# Tuning a nanobody against a Streptomyces nucleotidyltransferase domain

The starting design is a 115-residue nanobody that lays all three CDR loops across strands and neighboring helices of its target, a polymerase beta nucleotidyltransferase domain-containing protein from Streptomyces.

Target sequence: MPYVEQILDQVLTCCSVNLTEVQLHVFGSAIKPDNRQPKDVDILLVYREGNLSLAHDICDRIRSLVTYPPIDILALSLEEERETNFIEGVNAKRFWPSEDAAN

Starting nanobody: QLQLVESGGGLVQAGGSMRLSCAASRNIRLDIMGWHRQAPGKQRELVAKIVVDVTVYADSVKGRFTISRDNTKNTVYLQMNSLKVEDTAVYYCAARATNEVYTYWGQGTQVTVSS

In silico complex, binder last:
């Protein structure tokens, strides 16, 4: 999925200073095996309670800086993720933090 | 700005079925949509929630109620089967845009289950 990976790299580049407080996942048609160039890219942003303003700013930056394909962003707090188990439910794939960032 | 209008409530006998509808004033694909209910003298409680394709149900309604969404009609539904007297309540549609603080609420629709 090189096309999708390039889009995700653009997302990470535009927001690198603010990303220590959030997790980013990709879901939807972009993670399907045979969809080389999805019509849009669905992103999940997970944020801690109290960081809604930061989450809002990150979403706005992504939408303004990555204009094609359309980026659809769902923002969930940690509590909302726990209540829904959304990541597991849609098989979302984490692309931030990276494995290196976890060390 | 989001407006929600519920419909479909009324009187039904125990064991019966009813479908509630919630029409939204705009596209709701990425909104966190849900149904809550409030019986007399009780706190409002979550009944069902839908986020994209993921659904969550209160334990008291699992297997009997189904939340669904038709994004082409900007409408969320609650199909209620095997209704019980304890399901009697005012049912509210709720929505929160994914990057907003505020929850928008409909005015509610009364569901009354008689024995």
């Amino acid at each position: 999925m090189p096309y999708v990976e390039q889009i995700l790299d653009q997302v990470l580049t535009c927001c690198s200073v603010n990303l220590t407080e959030v997790q980013l996942h990709v879901f939807g048609s972009a993670i399907k095996p045979d969809n080389r160039q999805p019509k849009d890219v669905d992103i999940l942003l997970v944020y801690r309670e109290g960081n809604l303003s930061l989450a809002h700013d990150i979403c706005d930056r992504i939408r303004s800086l990555v204009t094609y394909p359309p980026i659809d962003i769902l923002a969930l707090s940690l509590e909302e993720e726990r209540e829904t188990n959304f990541i597991e439910g849609v098989n979302a794939k984490r692309f931030w933090p990276s494995e290196d960032a976890a060390n | 700005q989001l407006q929600l209008v519920e419909s479909g409530g009324g009187l039904v006998q125990a064991g019966g079925s009813m479908r509630l509808s919630c029409a939204a004033s705009r596209n709701i694909r990425l909104d966190i949509m849900g149904w809550h209910r409030q019986a007399p003298g009780k706190q409002r409680e979550l009944v069902a929630k839908i986020v994209v394709d993921v659904t969550v149900y209160a334990d008291s309604v699992k297997g009997r109620f189904t939340i669904s969404r038709d994004n082409t009609k900007n409408t969320v539904y609650l199909q209620m089967n095997s209704l019980k007297v304890e399901d009697t309540a005012v049912y509210y549609c709720a929505a929160r845009a994914t990057n907003e603080v505020y929850t928008y609420w409909g005015q509610g629709t009364q569901v009354t289950v008689s024995s």

Every structure and binding effect here is computed, not measured. Numbering is sequential along each chain and follows no antibody scheme.

In CDR1, Arg29 forms salt bridges with target Asp42 and Asp72, and Leu30 rests against the latter. In CDR2, valines 51, 52, 54 and 56 cover a patch around target Leu74, Thr84 and Phe86, while Lys49 pairs with target Glu83. In CDR3, Arg96 pairs with target Glu80, Thr98 hydrogen-bonds to the backbone of target Ala75, and Val101 touches target Leu52.

Each trial mutates the incumbent, meaning the best design so far.

## Trial 1: arginine 29 to glycine, leucine 30 to tyrosine

Once these mutations are made, the binder is predicted to grip far more loosely than the starting design. It cannot be placed reliably, so its new contacts are unknown. Glycine cannot replace the salt bridges to target Asp42 and Asp72, a plausible cost, though the tyrosine may contribute.

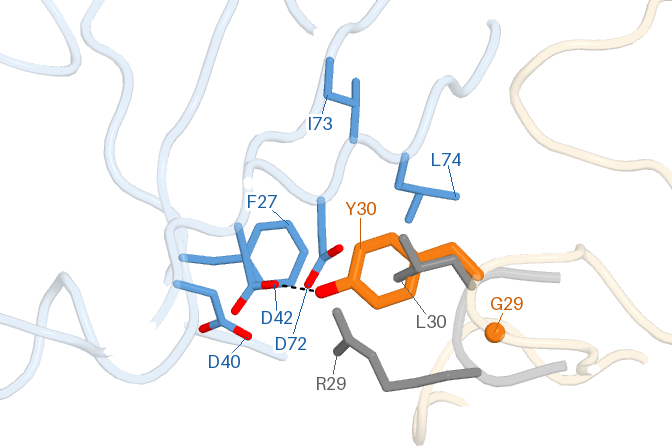
Arginine 29 to glycine and leucine 30 to tyrosine, with old side chains gray, new ones orange, and target residues, including Asp42 and Asp72, blue. Each close-up shows one of several predicted models, with close polar atoms joined by dashes; the text follows the consensus of the predictions, so the two can differ.

## Trial 2: leucine 30 to phenylalanine, valine 52 to isoleucine

The sequence containing this pair binds more loosely in the model. Phe30 spreads beyond target Asp72 to Phe27, Asp42, Ile73 and Leu74, while Ile52 keeps valine's contact with target Phe86. The broader contact does not explain the loss.

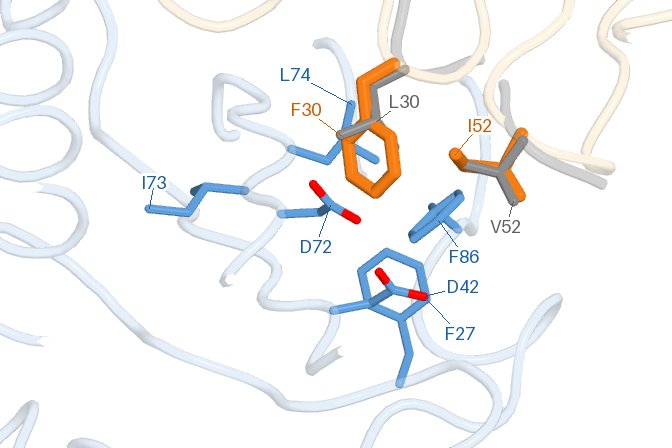
Leucine 30 to phenylalanine and valine 52 to isoleucine, with target Asp72 and Phe86.

## Trial 3: valine 56 to phenylalanine, asparagine 99 to serine, valine 101 to glutamine

Checked in silico, this looks like a downgrade. Position 56 shifts from target Thr84 to Glu83, position 99 remains marginal, and Gln101 still meets target Leu52. A polar amide may suit that leucine less well than valine does.

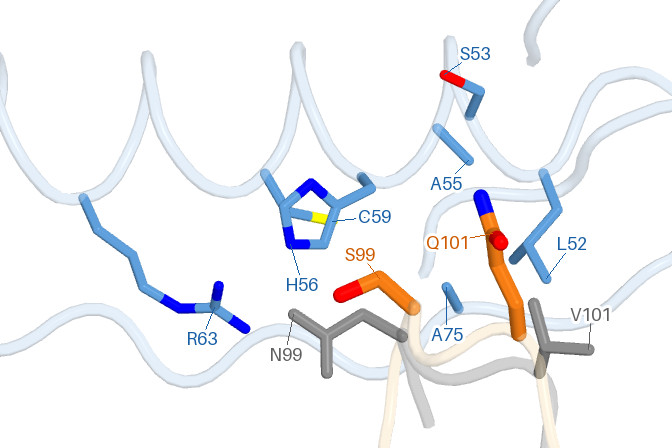
Asparagine 99 to serine and valine 101 to glutamine, with target Leu52, His56 and Arg63.

## Trial 4: valine 51 to glutamine, threonine 98 to phenylalanine, valine 101 to isoleucine

Carrying these mutations, the binder is expected to attach far less firmly. No dependable pose emerges. Possibly glutamine suits the greasy target Leu74 and Phe86 poorly, or phenylalanine is too large for threonine's place against the target strand.

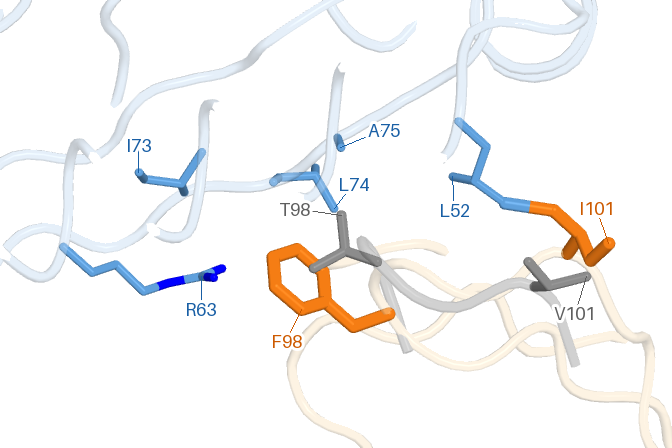
Threonine 98 to phenylalanine and valine 101 to isoleucine, with target Leu52, Leu74 and Ala75.

## Trial 5: threonine 98 to serine, valine 101 to phenylalanine

Against the incumbent, predicted binding is better. Where valine reaches only target Leu52, Phe101 also meets Tyr47, Ala55, His56 and Ala75, suggesting that the ring fills a pocket between helix and strands. Ser98 loses its packing against target Leu74 but keeps the Ala75 hydrogen bond, and binder Arg96 and Asn99 gain bonds to target Ala75 and Arg63, respectively. Both mutations carry forward.

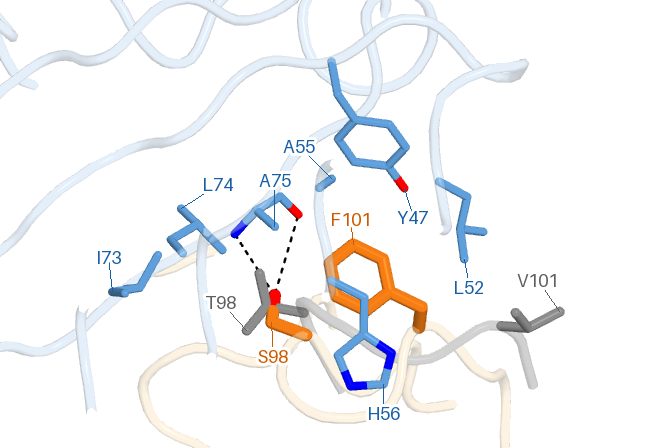
Threonine 98 to serine and valine 101 to phenylalanine, with target Tyr47, Leu52, His56 and Ala75.

## Trial 6: isoleucine 32 to histidine, valine 54 to tryptophan

Modeling suggests a large loss of affinity, with no trustworthy placement. In the incumbent, Ile32 lies against target Leu76 and Glu80, and Val54 against target Thr84, Phe86 and Gly89. Histidine's polarity or tryptophan's bulk could disrupt those fits.

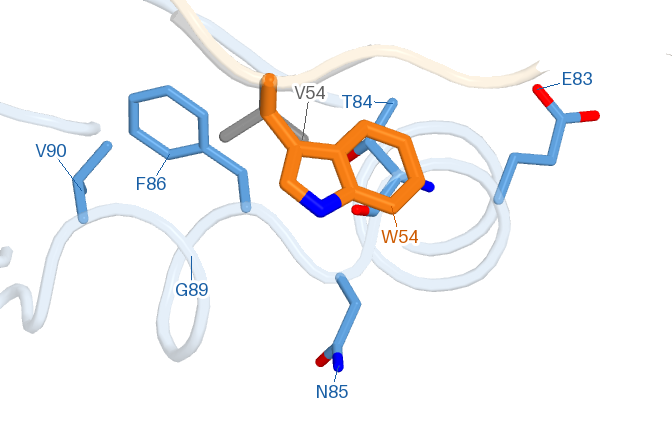
Valine 54 to tryptophan, laid onto the earlier pose, with target Thr84, Phe86 and Gly89.

## Trial 7: valine 54 to serine, arginine 96 to tryptophan

With both mutations made, the predicted grip is looser. Ser54 only grazes the patch that valine covers. Trp96 gives up the salt bridge to target Glu80 and the bond to Ala75, finding little packing in return. Either loss could matter.

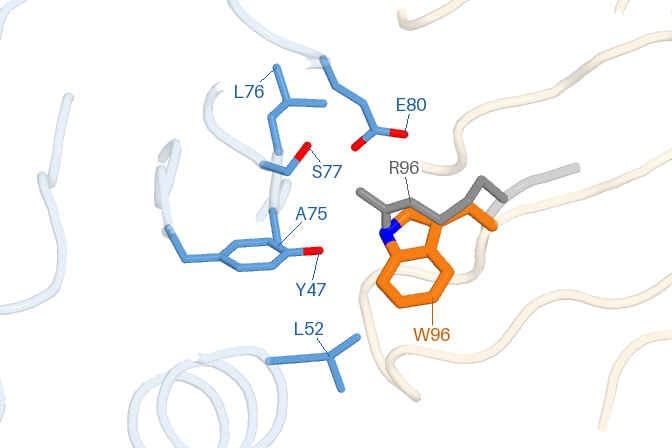
Arginine 96 to tryptophan, with target Tyr47, Ala75 and Glu80.

## Trial 8: valine 54 to isoleucine, tyrosine 102 to glutamate

This sequence is computed to bind more tightly and becomes the incumbent. Ile54 keeps valine's contacts and, one carbon larger, also reaches target Val90. Binder Phe101 adds target Cys59. Better hydrophobic packing is a reasonable explanation, but position 102 could act indirectly, despite having no stable contact before or after.

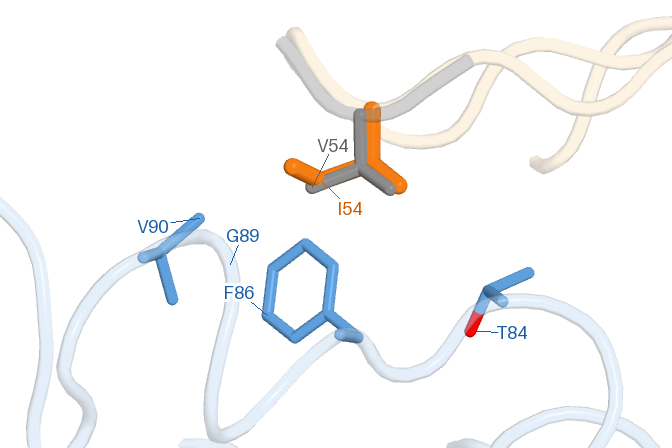
Valine 54 to isoleucine, with target Thr84, Phe86, Gly89 and Val90.

## Trial 9: valine 51 to isoleucine, serine 98 to threonine

In silico, the pair looks like a downgrade. Ile51 adds target Leu76 and Thr84 to its contacts, but Thr98 presses on target Ala75 without serine's hydrogen bond, and binder Arg96 trades its own Ala75 bond for one to target Tyr47. The extra packing may not repay those backbone bonds.

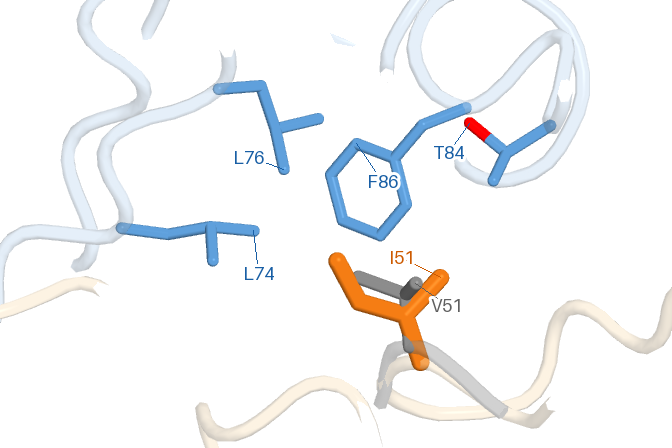
Valine 51 to isoleucine, with target Leu74, Leu76, Thr84 and Phe86.

## Trial 10: valine 52 to threonine, serine 98 to threonine

Carrying these two, the binder is predicted to attach less firmly. Thr52 still touches target Phe86, and the same two bonds to target Ala75 disappear. The repetition hints that the extra methyl at 98 unsettles this version of CDR3, although neither trial isolates it.

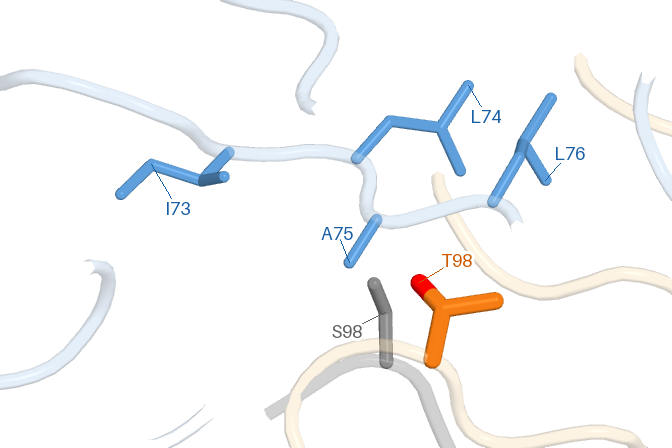
Serine 98 to threonine, with target Leu74 and Ala75.

## Trial 11: aspartate 53 to tyrosine, alanine 97 to glycine, asparagine 99 to serine

Compared with the incumbent, the prediction is better, and all three mutations are kept. Tyr53 reaches target Val90, where aspartate has no lasting contact. Ser99 holds target Arg63 through both side chain and backbone and settles against Cys59 and Ile73. Binder Ser98 now pairs backbone to backbone with target Ala75 and bonds to the Ile73 backbone.

Gly97 makes no stable contact but may let the loop sit closer. Ser99 stays marginal in trial 3, so its setting probably matters.

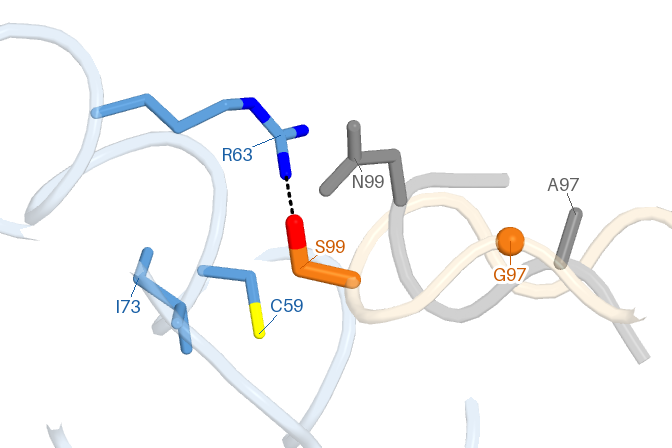
Alanine 97 to glycine and asparagine 99 to serine, with target Cys59, Arg63 and Ile73.

## Trial 12: leucine 30 to tyrosine, tyrosine 53 to tryptophan, serine 99 to tyrosine

Modeling suggests that affinity falls sharply. Tyr30 gains a hydrogen bond to target Asp42, but binder Arg29 loses its bridges to target Asp42 and Asp72. Tyr99 loses the backbone bond to target Arg63 and the Ile73 contact, while Trp53 stays on target Val90. The larger rings may displace more useful interactions.

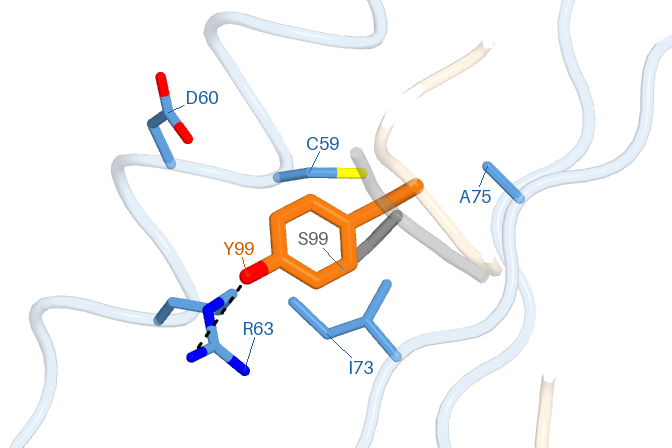
Serine 99 to tyrosine, with target Cys59, Arg63 and Ile73.

## Trial 13: tyrosine 53 to phenylalanine, phenylalanine 101 to threonine

Once these are made, the binder is expected to grip more loosely. Phe53 retains target Val90, whereas Thr101 touches only target His56. An underfilled pocket is a likely cost, though binder Arg29 also loses a salt bridge that the incumbent makes with target Asp40.

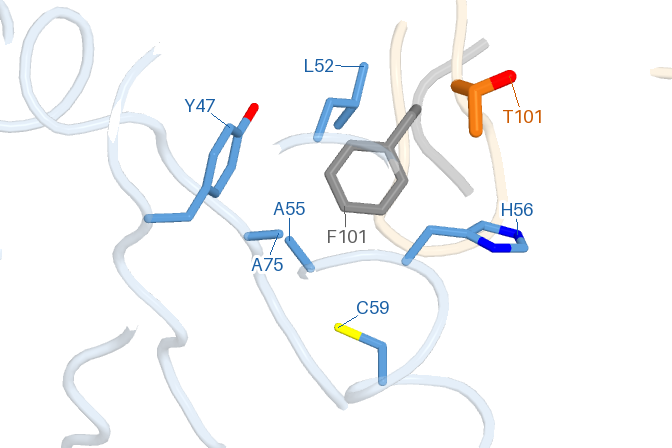
Phenylalanine 101 to threonine, with target Tyr47, Leu52 and His56.

## Trial 14: arginine 29 to tyrosine, valine 52 to tyrosine, phenylalanine 101 to alanine

The sequence containing these binds more loosely in the model. Tyr29 bonds to target Asp42 but cannot form salt bridges, and Ala101 merely brushes target Leu52. Tyr52 adds target Phe27 and Val90, apparently too little to compensate.

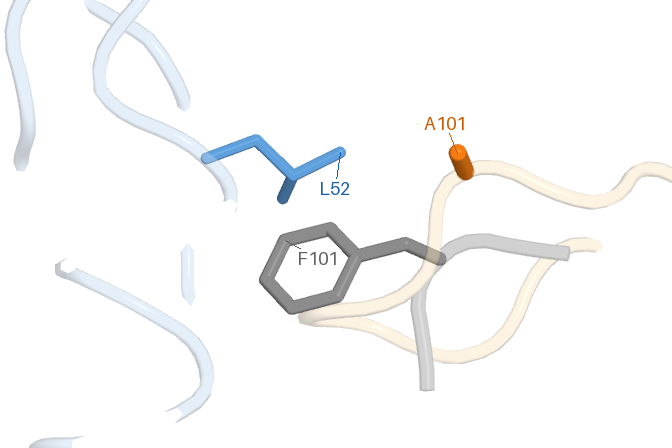
Phenylalanine 101 to alanine near target Leu52, with the old binder laid onto the new pose.

## Trial 15: leucine 30 to isoleucine, serine 98 to glycine

Checked computationally, this looks like a step down. Ile30 loses leucine's contacts with target Phe27 and Asp72, and neighboring Arg29 lets go of target Asp40 and Asp42. Gly98 keeps the backbone pairing with target Ala75 but loses the Ile73 bond and Leu74 contact. Both leucine's shape and serine's hydroxyl may matter.

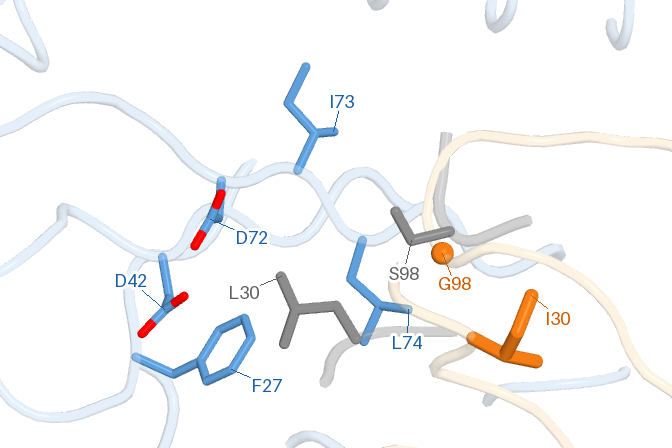
Leucine 30 to isoleucine and serine 98 to glycine, with target Phe27, Asp72 and Ile73.

## Trial 16: arginine 29 to tyrosine, phenylalanine 101 to tyrosine

Carrying both tyrosines, the binder is predicted to attach far less firmly. Tyr29 scarcely reaches the target aspartates, and Tyr101 meets only target Leu52 and Ser53. Binder Ser98 also loses its backbone pairing. The pocket may not accommodate an added hydroxyl, but that cannot be separated from the lost charge.

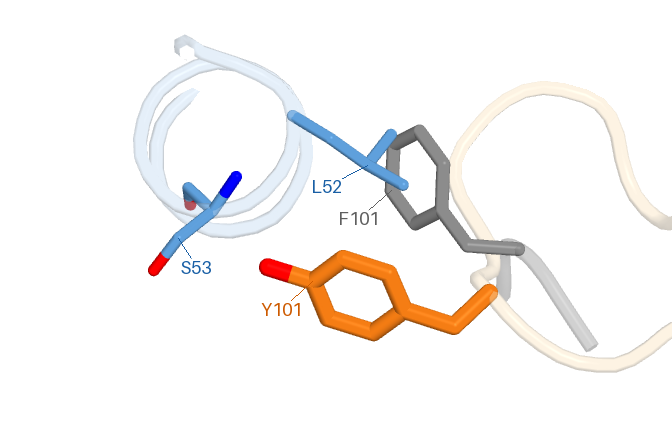
Phenylalanine 101 to tyrosine near target Leu52 and Ser53, with the old binder laid onto the new pose.

## Trial 17: valine 52 to leucine, phenylalanine 101 to serine

Against the incumbent, computed binding is worse. Leu52 of the binder adds target Phe27. Ser101 touches target Leu52 and bonds through its backbone to target His56, but loses the ring's other contacts. Binder Ser99 also loses its backbone bond, suggesting that the ring helps seat the loop.

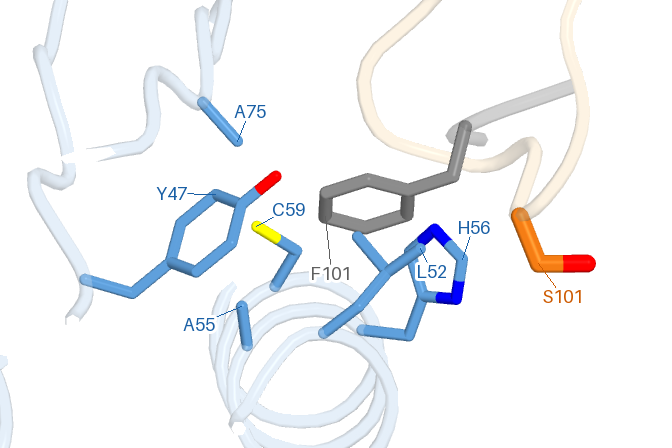
Phenylalanine 101 to serine, with target Tyr47, Leu52 and His56.

## Trial 18: arginine 29 to histidine, valine 51 to isoleucine

Modeling suggests that the binder loses affinity. Histidine, shorter and mostly neutral, only skims target Asp72 and makes none of arginine's salt bridges. Ile51 again adds target Leu76 and Thr84, without a net benefit for the pair.

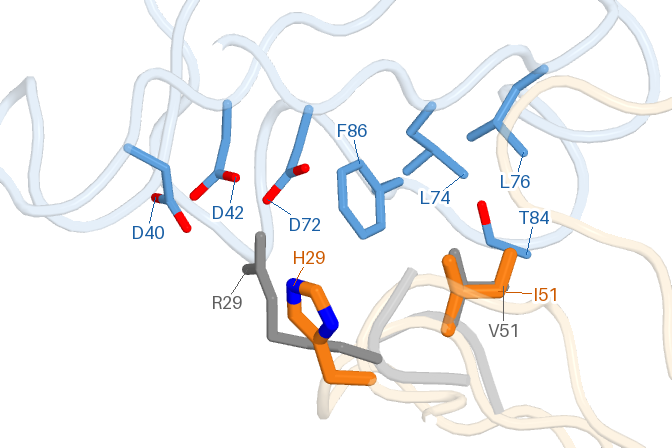
Arginine 29 to histidine and valine 51 to isoleucine, with target Asp40, Asp42, Asp72 and Leu76.

## What this target wants from a binder

The best design comes from trial 11 and is predicted to bind far better than the start. Its new residues are Tyr53, Ile54, Gly97, Ser98, Ser99, Phe101 and Glu102.

Final nanobody: QLQLVESGGGLVQAGGSMRLSCAASRNIRLDIMGWHRQAPGKQRELVAKIVVYITVYADSVKGRFTISRDNTKNTVYLQMNSLKVEDTAVYYCAARGSSEFETYWGQGTQVTVSS

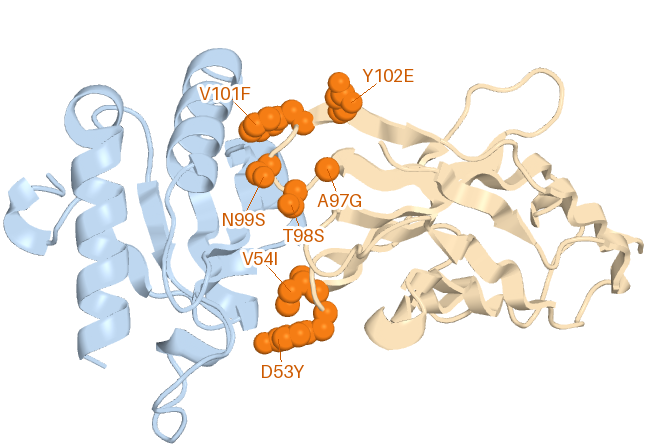
The final complex, with the target pale blue, the binder pale orange, and side chains that differ from the start as orange spheres.

Because every trial combines mutations, the preferences at single positions are inferences.

In CDR1, the predictions favor a long, positive Arg29 facing target Asp40, Asp42 and Asp72, with leucine at 30 and hydrophobic Ile32 nearby. In CDR2, they favor modest aliphatic side chains around target Phe86, namely valines at 51, 52 and 56 and isoleucine at 54, with Tyr53 reaching target Val90. Lys49 keeps its bridge to target Glu83 but is never varied.

In CDR3, they favor Arg96 opposite target Glu80, then a compact glycine-serine-serine stretch that bonds to the target's strand backbone and Arg63. Position 101 does best with phenylalanine's nonpolar ring in the pocket lined by target Tyr47, Leu52 and His56.

They argue against replacing either arginine, putting small or polar residues at 101, and adding bulky rings at 30, 54, 98 or 99. Touching more of the target tends not to help when a salt bridge or backbone hydrogen bond is lost in exchange.